Q: The target is a lipocalin family protein from Flavobacterium, with this sequence: MKKITLYLSALILLSFTIQQFSETNLIGKWKIIKIKNNVGSEIGASAFYGQTFTYKNDHTIVHFNPENSLYKEQTGKWELVENIIYHYDDEQEKNQFGKIIKLNHTEFVVEQTKDKIVTTIFYKRIK

The starting minibinder is: SEEEFVRNLLSGIVGFMGPLTDEEVEKAIEFYRREVEEHPDESFEKIAGKTLNFAINLYYERKRQ

Co-folded model of the target and the binder:
Amino acid sequence: MKKITLYLSALILLSFTIQQFSETNLIGKWKIIKIKNNVGSEIGASAFYGQTFTYKNDHTIVHFNPENSLYKEQTGKWELVENIIYHYDDEQEKNQFGKIIKLNHTEFVVEQTKDKIVTTIFYKRIK
Amino acid sequence: SEEEFVRNLLSGIVGFMGPLTDEEVEKAIEFYRREVEEHPDESFEKIAGKTLNFAINLYYERKRQ
Repeated sequence: MKKITLYLSALILLSFTIQQFSETNLIGKWKIIKIKNNVGSEIGASAFYGQTFTYKNDHTIVHFNPENSLYKEQTGKWELVENIIYHYDDEQEKNQFGKIIKLNHTEFVVEQTKDKIVTTIFYKRIK
Repeated sequence: SEEEFVRNLLSGIVGFMGPLTDEEVEKAIEFYRREVEEHPDESFEKIAGKTLNFAINLYYERKRQ
């Protein structure tokens, strides 16, 4: 009985540690290096020149777009549930941004699926 | 096709807070088509980037109302 309780407690702590680790890696400033789909098309970083995407620990996301004079900086909120990222603004219903395929300290890869088209977004950490 | 790739990007909301409406997607595709015709020597990536910025403006204009 005491051993089972220790194992369950350890599993709960390990699960919490894994969740925390994933969000810790997501927090930071990112740039898009390419976007591709499952039919072989792609665009590189030049389509997003100067843009950054910052995930903050208070669950805000900041998109900085220096070439957009009207909407140079916009903020929203994010939520991570398992490997799915949700974005939303101003209390609107959250939108599934995509599924995390890879996330470590330097790389972040997200997959979006719509109408059988799989689009993959590759980010690199700036900070 | 390149236009189909752009349509898929617009439908996926690259890096952003919510989806475009069908009307906004079609307006952005009309913008894309004009850019291709008027700027035949601009790269696909440049025109795609301009199209995404145009769509972003449509989204936030709607949100300001």

A: All structures and outcomes here are predictions, with no binding measurements behind them.

Q: What does G18L do to the starting binder?

A: Predicted affinity falls. The binder's loop residue Gly18 only grazes the target's Asn95, and leucine finds no lasting partner. Neighboring Met17 loses its contact with the target's Gly76 and its backbone hydrogen bond to Asn95, suggesting that this loop accommodates glycine more easily. The starting design remains the running best.

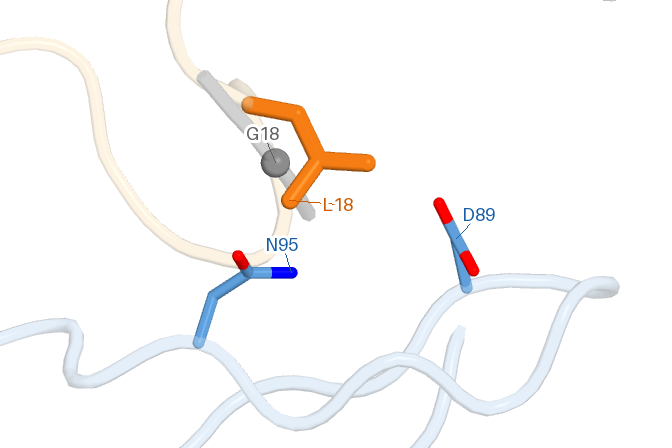
G18L near the target's Asp89 and Asn95, with the old side chain gray, the new one orange and target residues blue. Only one of the repeated predictions is pictured each time, with dashes for its possible hydrogen bonds; the text goes by what most predictions agree on, which may be fewer bonds.

Q: What about G15F, in the same loop?

A: Predicted affinity hardly moves. Gly15 lies at the fringe of the target's His87 and Phe97, and the new ring merely brushes Phe97, while the binder's Pro19 leaves Asn95. The added bulk finds little to grip and is not kept.

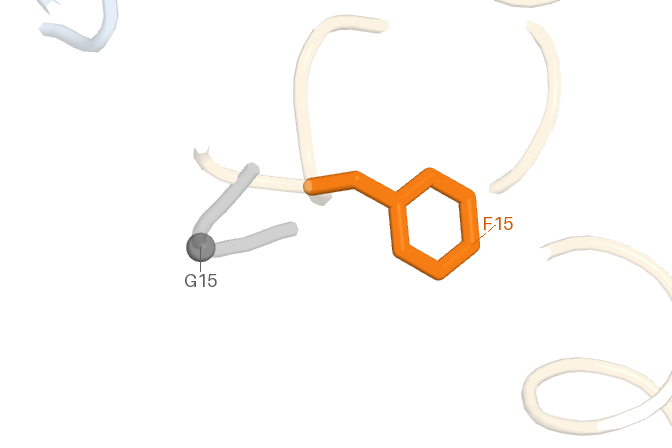
G15F, with the old binder laid onto the new pose and no target residue close enough to draw.

Q: How does F5Y+G12D fare?

A: The calculation disfavors it. In the binder's first helix, Phe5 rests across the target's Ile35 to Asn37 and Ser41 to Ile43. Tyrosine retains much of that and hydrogen bonds to the backbones of Ile35 and Ile43. In the loop, Asp12 contacts the target's Gln112, which glycine only skimmed, and hydrogen bonds to Thr119. These bonds may not repay the cost of taking polar groups out of water, though either substitution could be responsible.

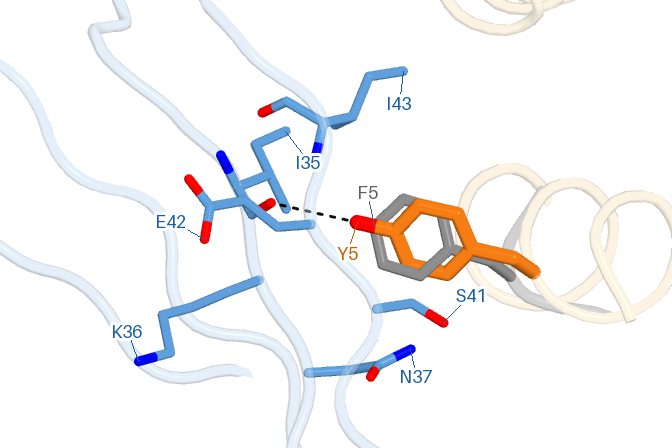
F5Y beside the target's Ile35, Lys36, Asn37, Ser41, Glu42 and Ile43.

Q: And F44V+R64T, both in the binder's third helix?

A: This candidate lowers predicted affinity. Phe44 leans on the target's Ile43, which the shorter valine fails to hold, and the binder's Phe5 slips off Ile35 and Lys36. Position 64 stays at the edge of the target's Tyr71 with either residue. Lost nonpolar contact is a possible cause, but the substitutions are not separated.

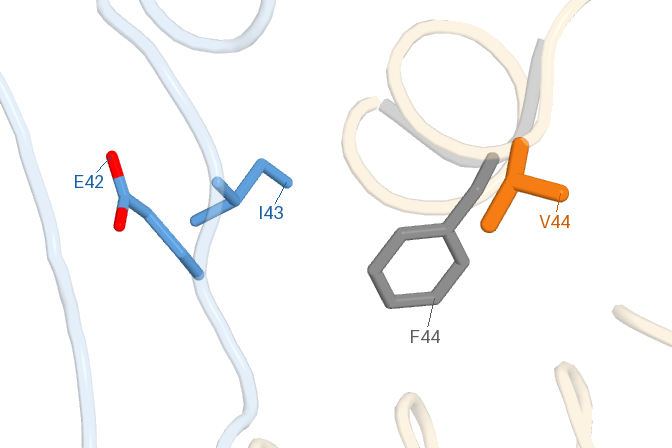
F44V near the target's Glu42 and Ile43.

Q: What happens with L9D+P19K?

A: Predicted affinity drops. Leu9, in the first helix, sits against the target's Ile35; aspartate trades that for hydrogen bonds to Asn37 and Thr119. Lys19 touches the target's Asn95 as proline does. A charge beside a hydrophobic patch is plausibly costly, although removing the loop proline may also matter.

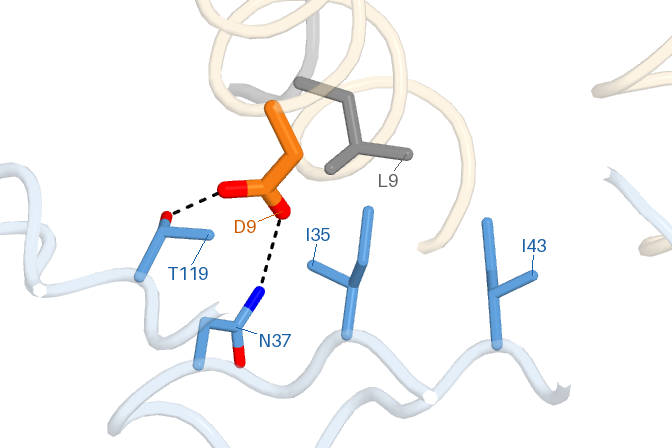
L9D among the target's Ile35, Asn37, Ile43 and Thr119.

Q: What does E61R do?

A: Predicted affinity rises. Glu61, in the third helix, touches and hydrogen bonds to the target's Tyr71, whereas Arg61 bonds to it through the backbone. The gains appear a turn away, where the binder's Arg64 forms a hydrogen bond to the target's Gln74 and a salt bridge with Asp89. Removing a nearby negative charge may free Arg64 to reach them. E61R enters the running best.

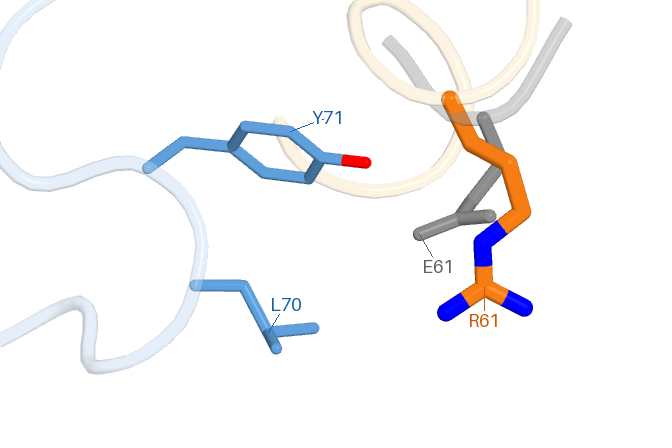
E61R beside the target's Leu70 and Tyr71.

Q: On that background, how does F5M+F16N compare?

A: The calculation has no real preference. Met5 keeps only the target's Ser41 and Glu42 from the ring's broader footprint. Asn16 bonds to the backbone of the target's Gln74, and the backbone bond to His87 passes from binder position 16 to Gly15. Arg64 loses its salt bridge. Gains and losses may cancel, and neither substitution is retained.

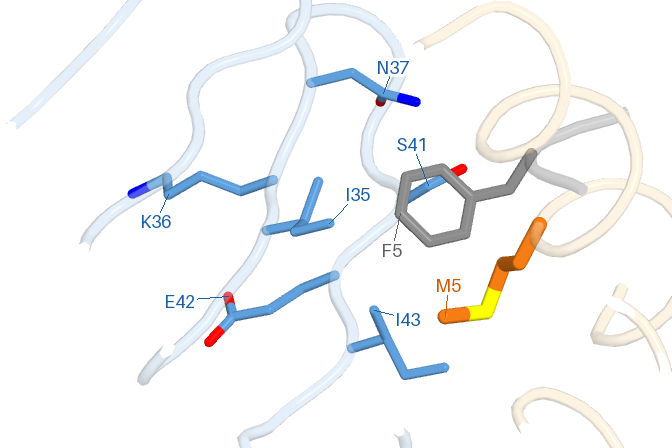
F5M beside the target's Ile35 to Asn37 and Ser41 to Ile43.

Q: What comes of G12L+F16P?

A: The pair is favored by the calculation. Where glycine scarcely reaches the target's Gln112, Leu12 nestles against Ile35, Gln112 and Thr119. Pro16 gives up phenylalanine's backbone bond to His87 but settles against the target's His63, Gln74 and Thr75, with a backbone bond to Asp89. The binder's Asn8 also gains hydrogen bonds to Asn37 and Thr119. Leucine probably fills vacant space while proline stiffens the loop, though their shares are unknown. Both join the running best.

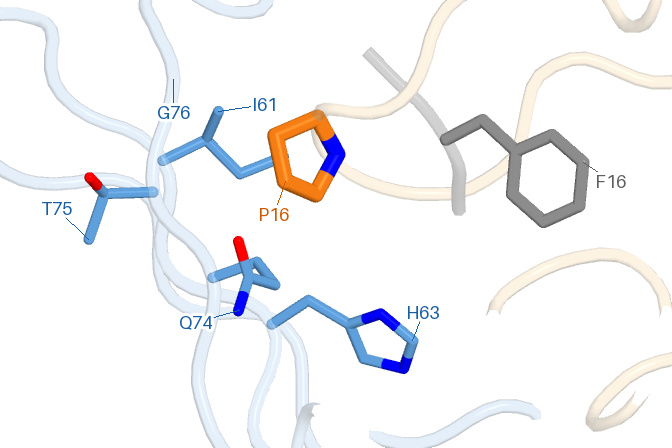
F16P near the target's Ile61, His63, Gln74, Thr75 and Gly76, with the old binder laid onto the new pose.

Q: What is the effect of F5N+F44N?

A: Predicted affinity stays about level. Asn5 still touches the target's Ser41 and Ile43 and adds a hydrogen bond to Ser41, while Asn44 lets go of Ile43. The binder's Asn8 loses its hydrogen bonds, but Leu9 reaches the target's Phe48 and Lys63 pairs with Glu93, perhaps compensating. Neither ring appears indispensable, though the running best keeps both.

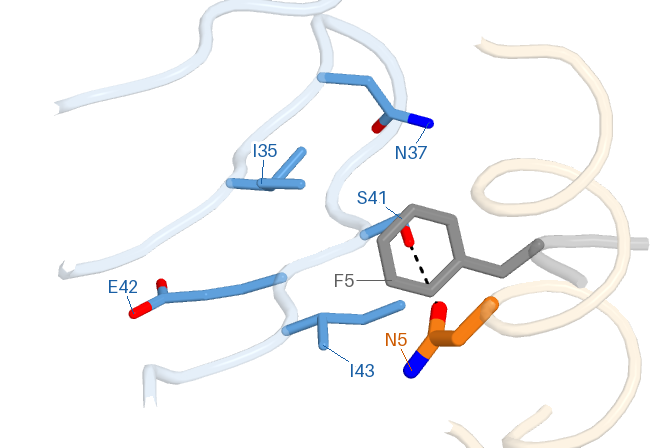
F5N near the target's Ile35, Asn37, Ser41, Glu42 and Ile43.

Q: And L12Y+L52E?

A: Here predicted affinity declines. Tyr12 abandons leucine's contact with the target's Ile35 and extends to Thr113 and Lys114, bonding to the backbones of Lys114 and Ile117. In the third helix, Glu52 stays against the target's Phe48 and bonds to Gln51, but brings a charge to a ring that had a nonpolar neighbor. Either change could weaken hydrophobic contact, and both are dropped.

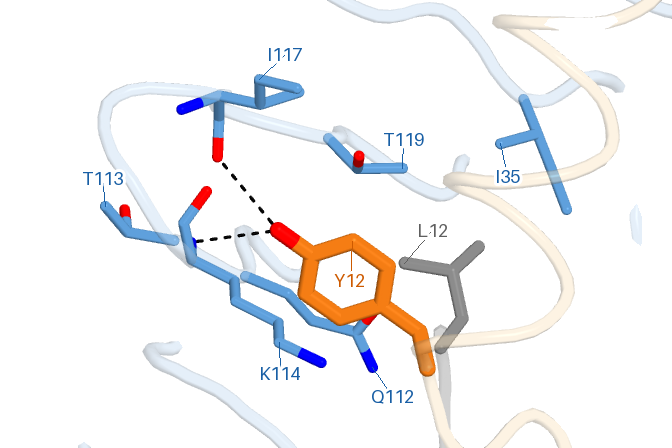
L12Y among the target's Ile35, Gln112, Thr113, Lys114, Ile117 and Thr119.

Q: How does E45R+Y59W turn out?

A: It is strongly disfavored, and the calculation cannot place the binder reliably. In the running best, Glu45 lies against the target's Ile43 and Gly44, hydrogen bonding to the Gly44 backbone and to Ser46, while Tyr59 bonds to the target's Asp89. Reversing the charge or enlarging the ring could disrupt these third-helix contacts, but no new contacts can be trusted to show which.

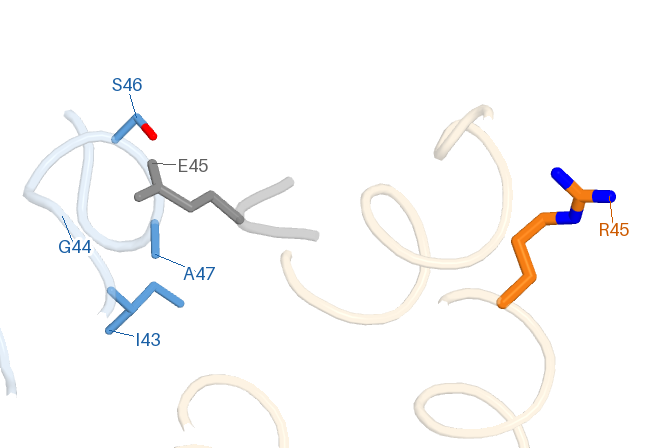
E45R near the target's Ile43, Gly44, Ser46 and Ala47, with the variant laid onto the earlier design's pose.

Q: What about Y60F?

A: Predicted affinity is essentially unchanged. Phenylalanine rests against the target's Tyr71 and Gln74 just as tyrosine does, so the hydroxyl seems to contribute little at this third-helix position. Tyr60 stays.

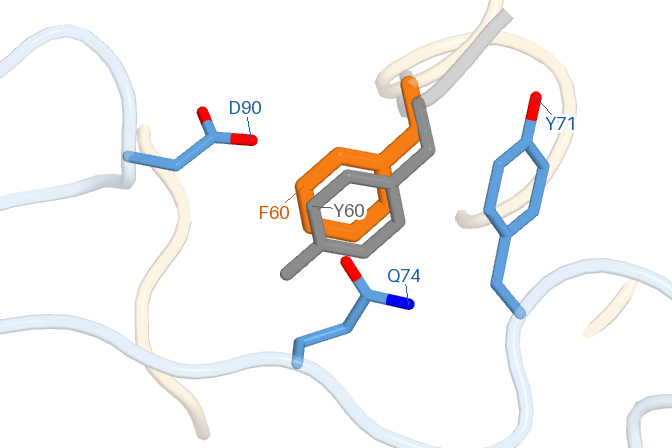
Y60F beside the target's Tyr71, Gln74 and Asp90.

Q: What does E45Y+K63Y do?

A: Predicted affinity falls sharply. Tyr45 still touches the target's Ile43 but loses glutamate's hydrogen bonds to Gly44 and Ser46. Near the end of the third helix, position 63 makes only glancing contact with the target's Asp89 either way. This points toward the loss of Glu45, whose carboxylate is well suited to accepting bonds from backbone and serine, without isolating it.

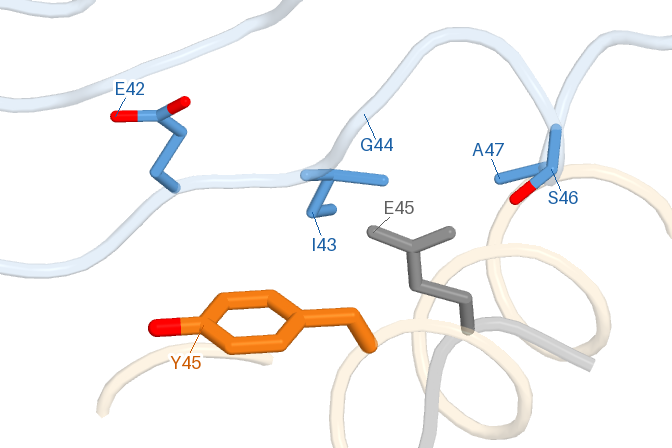
E45Y near the target's Glu42, Ile43, Gly44, Ser46 and Ala47.

Q: And I13L+Y60M?

A: The calculation rates it about even with the running best. In the loop, Leu13 preserves isoleucine's contact with the target's Asn95 and its backbone bond to Gln112, but loses Phe97. Met60 covers the target's Tyr71 and Gln74 as the ring does. Both sites seem to tolerate these nonpolar replacements, and neither is adopted.

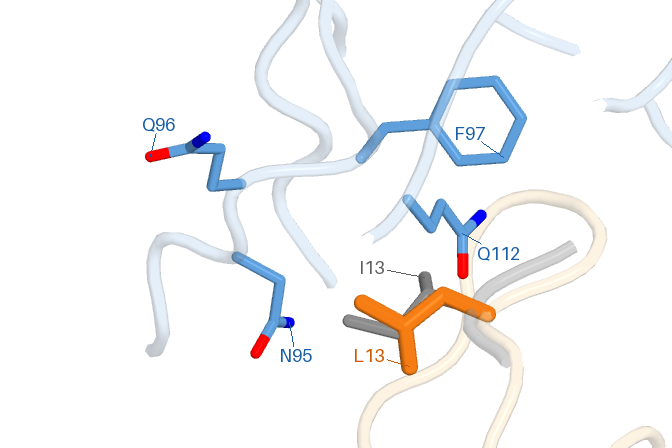
I13L near the target's Asn95, Gln96, Phe97 and Gln112.

Q: What happens with F44E alone?

A: There is a large fall in predicted affinity. Glutamate does not maintain the ring's contact with the target's Ile43, and the binder's Phe5, Asn8 and Leu9 lose their holds on Glu42, Thr119 and Ile35, respectively. The Asn44 candidate also loses Ile43 without such a penalty, so the negative charge may be the problem, perhaps through its proximity to the target's Glu42.

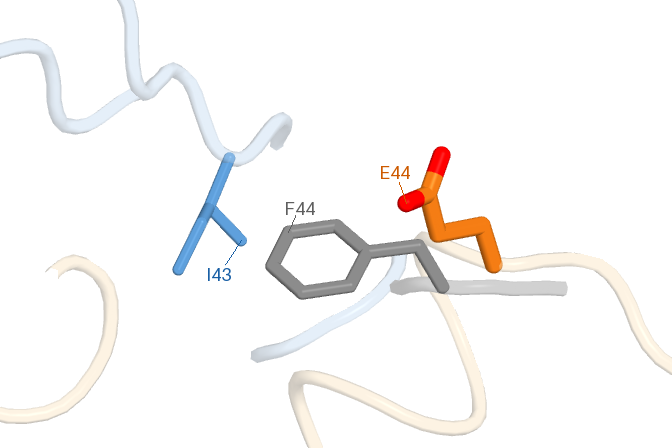
F44E beside the target's Ile43.

Q: How does V14Q+I56E compare?

A: Predicted affinity goes up. Ile56, in the third helix, only skirts the target's His63, Asn65 and Asn68, whereas glutamate hydrogen bonds to each. In the loop, Gln14 exchanges valine's contact with the target's Phe53 for faint contacts around that hydrophobic patch. The binder's Lys63 gains a salt bridge with Glu93. Matching a carboxylate to the polar cluster is the likelier benefit, though the substitutions come only as a pair. Both pass into the running best.

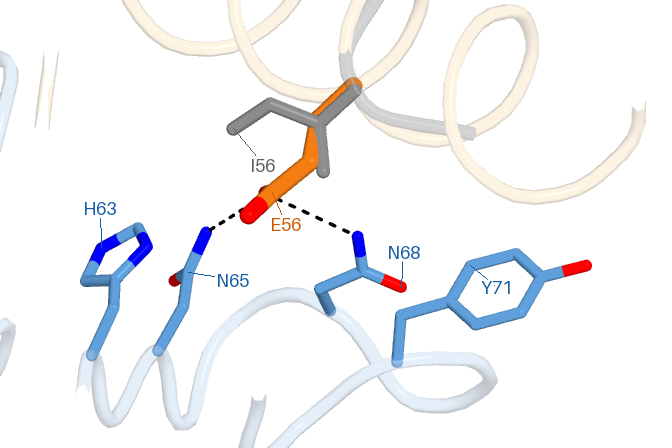
I56E among the target's His63, Asn65, Asn68 and Tyr71.

Q: What about E45Q+N53T?

A: The calculation heavily disfavors it and finds no dependable binding arrangement. Glutamine keeps the shape of Glu45 but removes the charge facing the target's Gly44 and Ser46, while threonine replaces the third-helix asparagine that bonds to the target's Asn65. Every candidate replacing Glu45 suffers a large predicted loss, which suggests its carboxylate matters, although each carries another substitution too. This pair is not kept.

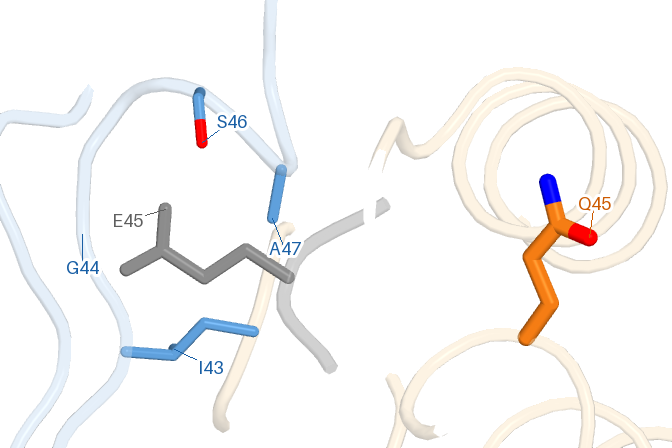
E45Q near the target's Ile43, Gly44, Ser46 and Ala47, with the variant laid onto the earlier design's pose.

Q: Which design is best overall?

A: The one carrying G12L+V14Q+F16P+I56E+E61R, whose modelled interface is confident and whose predicted affinity is far above the start: SEEEFVRNLLSLIQGPMGPLTDEEVEKAIEFYRREVEEHPDESFEKIAGKTLNFAENLYYRRKRQ

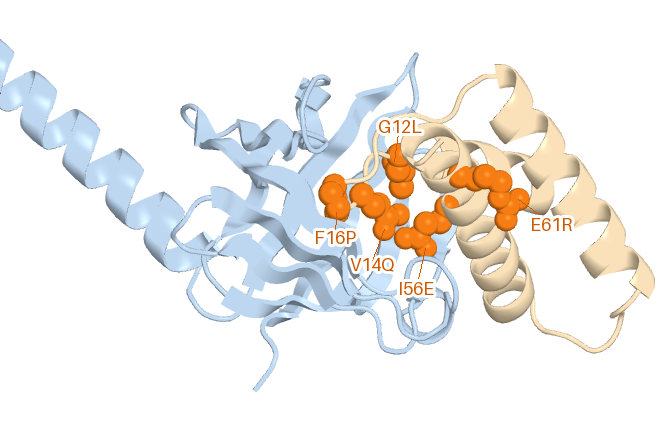
The whole final complex, with the target pale blue, the binder pale orange and side chains that differ from the start as orange spheres.

Q: What does this target want from a binder?

A: The predictions favor nonpolar side chains on its hydrophobic patches: binder Leu9 and Leu12 against the target's Ile35, Phe44 against Ile43, Leu52 against Phe48, and Ile13 beside Phe97. In the loop, they favor Pro16 against the target's His63, Gln74 and Thr75, in combination with Leu12.

At the polar sites, they favor binder Glu45 facing Gly44 and Ser46, and Glu56 facing His63, Asn65 and Asn68, supported by Asn53 and Asn57. Arginine is preferred to glutamate at binder position 61, and nearby Lys63 pairs with the target's Asp89 and Glu93 while Arg64 bonds to Gln74. Binder position 60 accepts aromatic rings or methionine, and position 5 is also fairly tolerant.

The clearest things to avoid are glutamate at binder position 44 and leucine at 18. Paired substitutions also argue against replacing Glu45, placing acidic residues at 9, 12 or 52, or enlarging Leu12 to tyrosine. Extra hydrogen bonds alone do not ensure higher predicted affinity; they appear to help where a polar side chain meets an already polar part of the target.